Researcher: The target is a YhcH/YjgK/YiaL family protein: MIIDKMDNILLYKSMVTNLEAGLNAIKQLEVFEEGKYTFEGGFYMIQKGETKSLEEGTFEAHRKYIDIQIVVDGSEEVAWSDIKDLTTVIEYDDTKDAERFEGDKSHNILVSKDMFYIAFPHDAHRATGHTKEKHSYTKIVMKLPVEA

The starting binder is a nanobody, numbered sequentially along its chain: QVQLVESGGGSVQAGGSLRLSCAASGTIRIIEAIGWFRQAPGKEREGVAALEIYGGGTYYADSVKGRFTVSLDNAKNTVYLQMNSLKPEDTALYYCAAAASSEISYFEASDYDYWGQGTQVTVSA

Where does it sit?

Modeller: It lies across strands and loops rich in charged residues. Its CDR1 reaches the target's I90 and E102, CDR2 lies near K52, and CDR3 meets K36, Q47, E60 and their surroundings. All structures and binding changes here come from a computational model judging predicted interfaces, not from measurement.

Researcher: Does the S102→D/S110→D variant, altered in CDR3, enhance binding?

Modeller: Yes, it enhances predicted binding and becomes the running best. D102 keeps serine's backbone hydrogen bond to the target's Q47, loses the one to E60, and adds salt bridges to K52 and R126 and a hydrogen bond to T128. Position 110 keeps its backbone bond to the target's K96. The new bridges plausibly outweigh repulsion from E60 and the binder's other lost bridges to K52, though neither substitution appears alone.

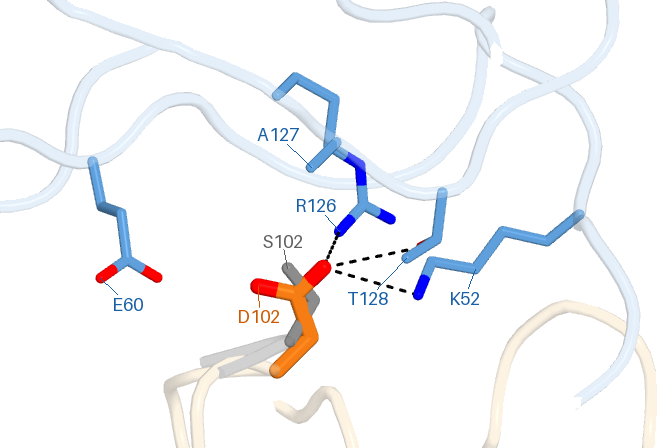
S102→D beside the target's K52, E60, R126 and T128, with the old side chain gray, the new one orange and target residues blue. The close-ups each come from a single predicted structure, whose polar contacts are dashed; the text goes by what most predictions agree on, which may be fewer bonds.

Researcher: How would you characterise the impact of S101→N on the bound state?

Modeller: The modelled bound state is destabilised. This CDR3 serine hydrogen-bonds to the target's E60, whereas asparagine only grazes E60, A98 and R100. The larger amide probably cannot reproduce the hydroxyl's geometry.

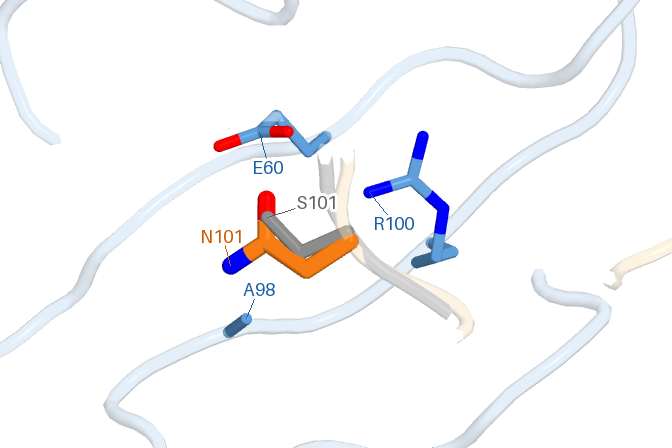
S101→N with the target's E60, A98 and R100.

Researcher: Is the binder worse than the running best after G55→T/A100→D/I104→P?

Modeller: Yes, it is predicted to bind far worse, with no reliable placement. The original residues make backbone hydrogen bonds to the target's K134, R100 and Q47, respectively. Proline lacks an amide hydrogen and restricts the backbone, so it may disrupt CDR3, but any of the substitutions could be responsible.

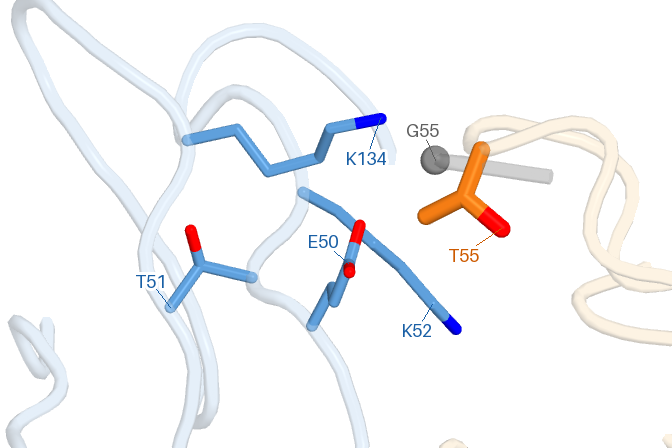
G55→T near the target's E50, T51, K52 and K134.

Researcher: Does D111→N strengthen the binder's hold?

Modeller: No, predicted binding gets much weaker. CDR3 loses its salt bridge to the target's K36, and asparagine merely brushes K96. The binder's G55 also loses its bond to K134. Since the side chain hardly changes size, the negative charge seems to matter.

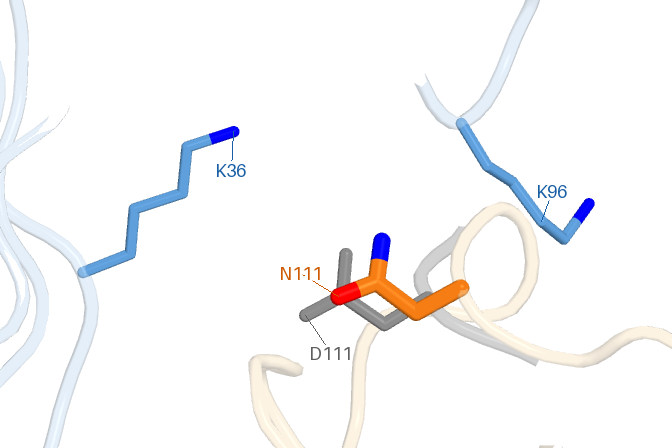
D111→N with the target's K36 and K96.

Researcher: Does the R29→N/A100→I/E103→H variant lose affinity?

Modeller: Yes, much predicted affinity is lost, and the docking becomes uncertain. In the running best, R29 pairs with the target's E102 and A100 bonds through its backbone to R100. The binder's E103 hydrogen-bonds to the target's H62, Q69 and H125 and forms a salt bridge with K143. Disturbing that network is a plausible cause, though this round cannot isolate it.

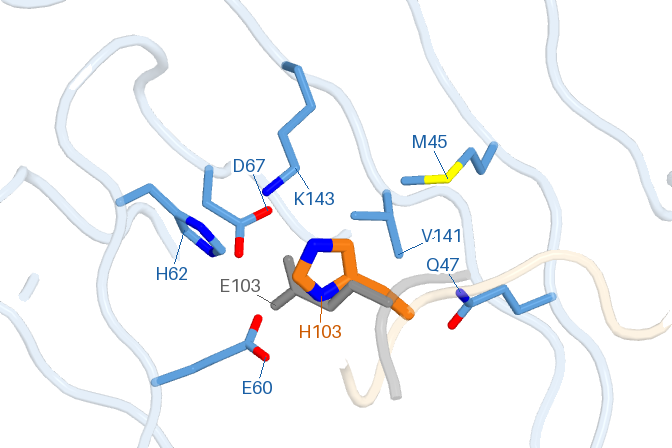
E103→H among the target's E60, H62, D67 and K143.

Researcher: Does E103→D on its own enhance binding?

Modeller: No, it sharply reduces predicted binding, leaving no trustworthy pose. Aspartate keeps the charge but is one methylene shorter. Glutamate presumably needs its full length to pack against the target's E60 and V141 and reach its polar partners, offsetting repulsion from E60 and D67.

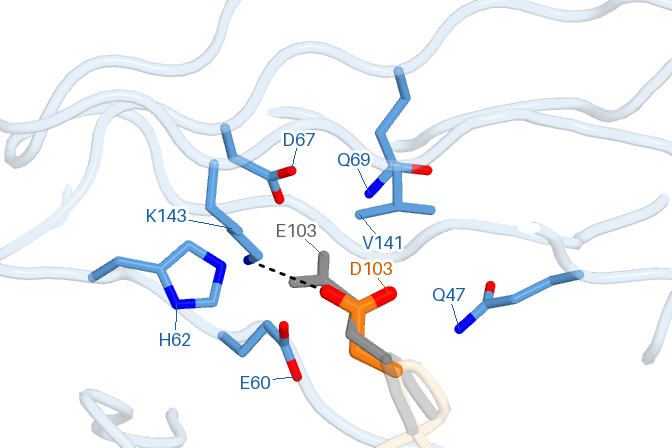
E103→D among the target's E60, H62, Q69, V141 and K143.

Researcher: What does A100→R/D102→E/Y112→P do to the bound state?

Modeller: It is strongly destabilised in the model, which settles on no convincing arrangement. The binder's A100 and Y112 had backbone bonds to the target's R100 and K96, and D102 bridged K52 and R126. Arginine beside arginine, a longer acid or a rigid proline could each upset CDR3.

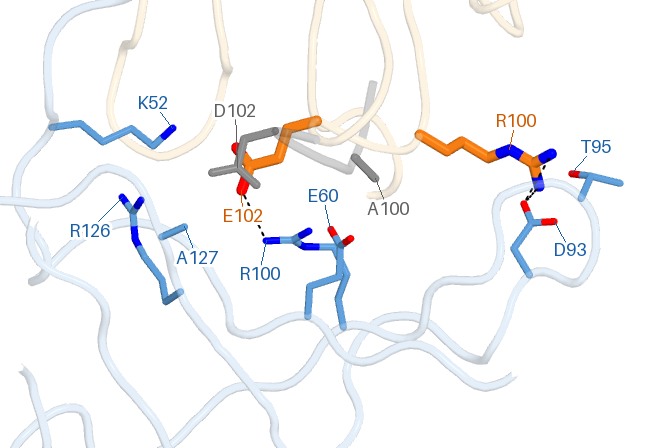
D102→E and A100→R near the target's K52, E60, R100 and R126.

Researcher: Does G55→W/A100→L/E108→D make a worse binder than the running best?

Modeller: No, it is predicted to bind better, and all three substitutions carry forward. In CDR2, W55 trades glycine's bond to the target's K134 for packing against G49 and E50. L100 keeps its backbone bond and adds hydrophobic contact with the target's I90. D108 forms a salt bridge with K36, where glutamate had no stable partner. Each could contribute, apparently outweighing the loss of the binder's D113 bridge to K96.

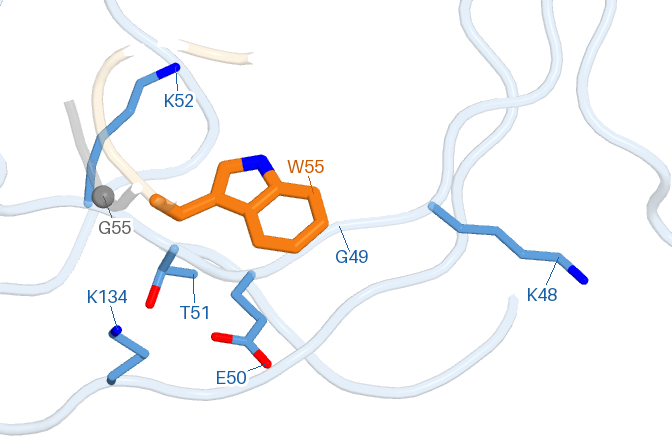
G55→W beside the target's G49, E50 and K134.

Researcher: Does Y54→Q/S101→Y/D111→W tighten the hold?

Modeller: No, computed binding gets far weaker, with no dependable pose. The replaced residues supplied packing against the target's K52 and E56, the hydrogen bond to E60 and a bridge to K36. The loss fits the earlier single substitutions at binder positions 101 and 111, without showing which dominates.

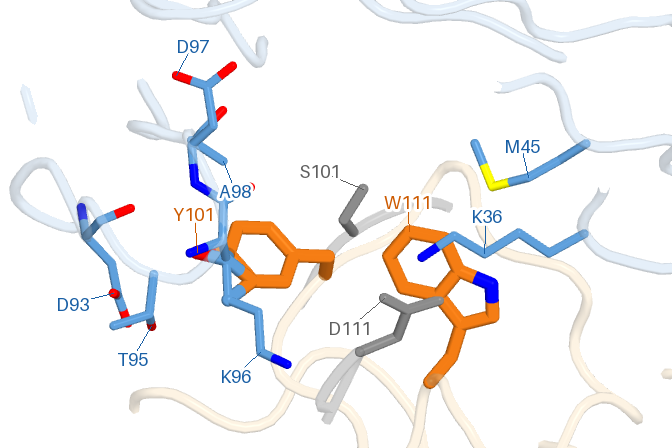
S101→Y and D111→W near the target's K36, M45, D93 and K96.

Researcher: Does S101→W alone cost affinity?

Modeller: Yes, predicted affinity falls steeply, and the binder cannot be placed with confidence. A bulky indole replaces the hydroxyl that bonds to the target's E60. Together with the asparagine result, this suggests a tight spot suited to serine.

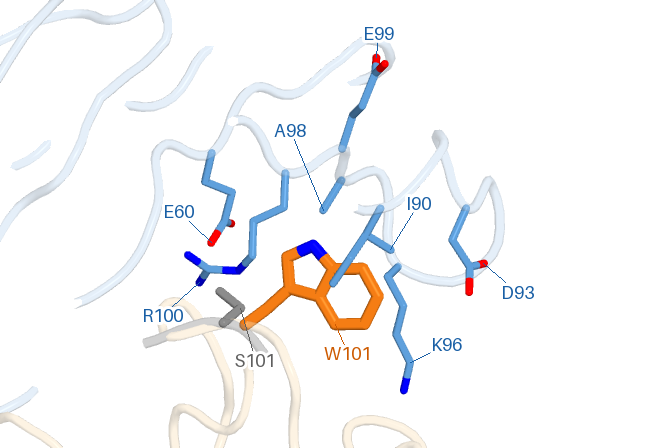
S101→W among the target's E60, I90, A98 and R100.

Researcher: Does I30→L, in CDR1, enhance binding?

Modeller: Yes, it enhances predicted binding and becomes the running best. Both side chains rest against the target's I90, and the binder's D102 loses its hydrogen bond to T128, so the contacts do not explain the gain. Leucine's different branching may simply fit better.

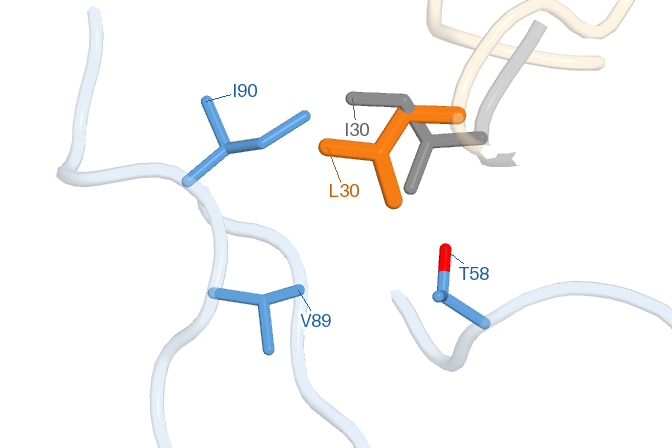
I30→L beside the target's T58, V89 and I90.

Researcher: How does Y54→E/W55→Y affect the bound state?

Modeller: The predicted bound state is greatly destabilised. E54 gains a salt bridge to the target's R126 and a bond to the S53 backbone, but loses tyrosine's contact with G57. Y55 leaves G49 and E50 for T51, K52, H130 and K134, hydrogen-bonding to S53 and H130. These new contacts do not explain the drop, though the original aromatic packing may be worth more.

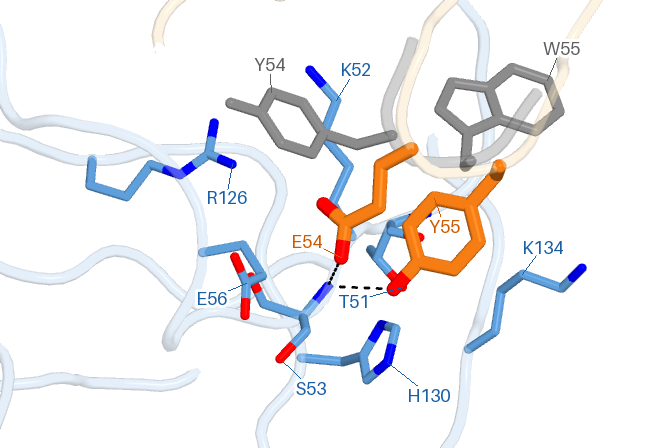
W55→Y and Y54→E near the target's K52, S53, R126 and H130.

Researcher: Is the binder worse after R29→K/E32→Y/W55→D?

Modeller: Yes, it is expected to bind worse than the running best. K29 preserves the bridge to the target's E102, and D55 swaps tryptophan's packing for contact with K52 and a bridge to K134. Y32 hydrogen-bonds to K52 but gives up glutamate's bridges to the target's R100 and R126, while the binder's D102 loses both its own. Poorer charge pairing overall may be the cause.

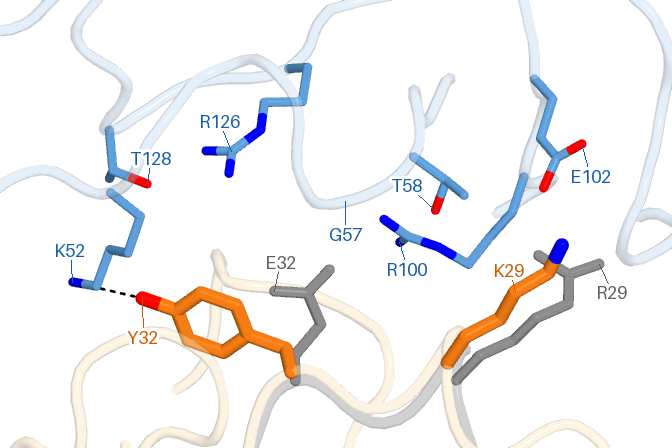
E32→Y and R29→K with the target's K52, R100, E102 and R126.

Researcher: Does L100→Y/D102→H strengthen the hold?

Modeller: No, modelled binding gets weaker. Y100 keeps leucine's contacts with the target's I90 and R100. H102 gains hydrogen bonds to E60 and the A127 backbone but forfeits the salt bridges to K52 and R126. That points toward the missing acid, although tyrosine's bulk may also count.

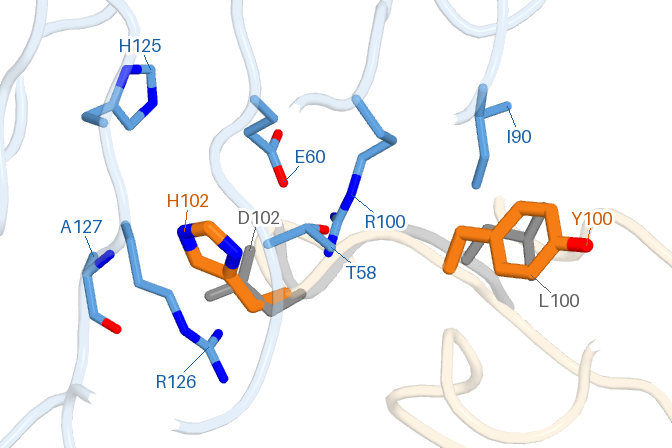
D102→H and L100→Y near the target's E60, I90, R126 and A127.

Researcher: Does the W55→N/I104→W/D111→R variant lose affinity?

Modeller: Yes, predicted affinity is lost. N55 replaces tryptophan's packing with hydrogen bonds to the target's E50, T51 and K134, and leans on K52. W104 loses the backbone bond to Q47, and R111 lies against M45 instead of pairing with K36. The drop is smaller than for D111→N alone, so charge at that position is probably not the whole story.

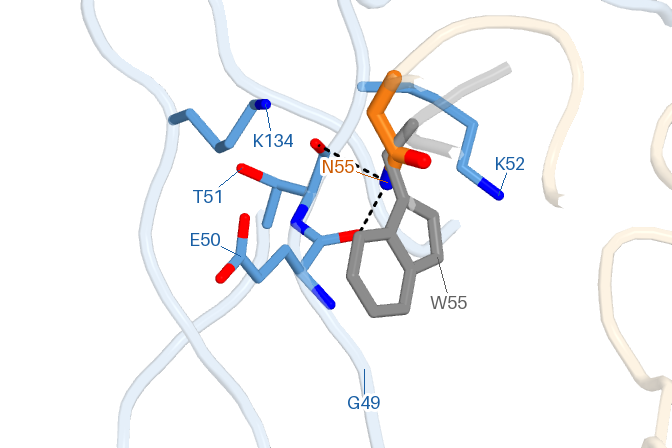
W55→N beside the target's E50, T51, K52 and K134.

Researcher: Which design comes out best overall?

Modeller: The one carrying I30→L/G55→W/A100→L/S102→D/E108→D/S110→D. It is predicted to bind far better than the start, with a confidently modelled interface.

Its sequence is: QVQLVESGGGSVQAGGSLRLSCAASGTIRLIEAIGWFRQAPGKEREGVAALEIYWGGTYYADSVKGRFTVSLDNAKNTVYLQMNSLKPEDTALYYCAAALSDEISYFDADDYDYWGQGTQVTVSA

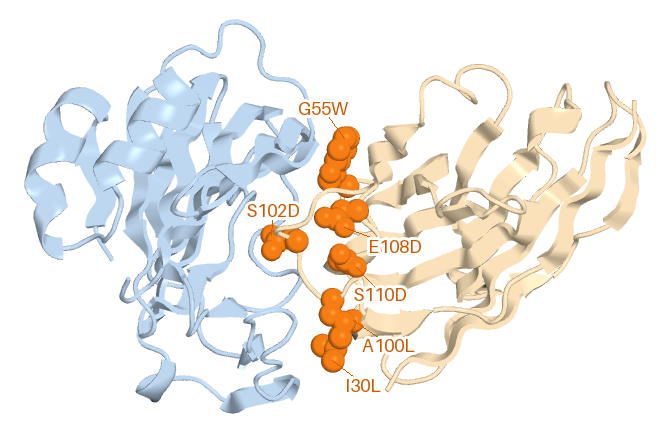
The whole final complex, with the target pale blue, the binder pale orange and side chains that differ from the start as orange spheres.

Researcher: What does this target want from a binder?

Modeller: The predictions favour a CDR3 with precisely placed polar groups. Single substitutions support a small serine at 101 for the target's E60, a full-length glutamate at 103 for H62, Q69, H125 and K143, and aspartate at 111 for K36. Combined substitutions suggest aspartates at 102, facing K52 and R126, and at 108, facing K36.

Around that core, they favour leucine at binder position 30 against the target's I90 and, less certainly, leucine at 100 and the Y54 and W55 rings in CDR2. The best design also keeps R29 and E32 paired with opposite charges, and I104's backbone bonded to the target's Q47.

They argue against enlarging the binder's S101, shortening E103 or neutralising D111. Be wary of prolines in CDR3, and of trading salt bridges or aromatic packing for extra hydrogen bonds.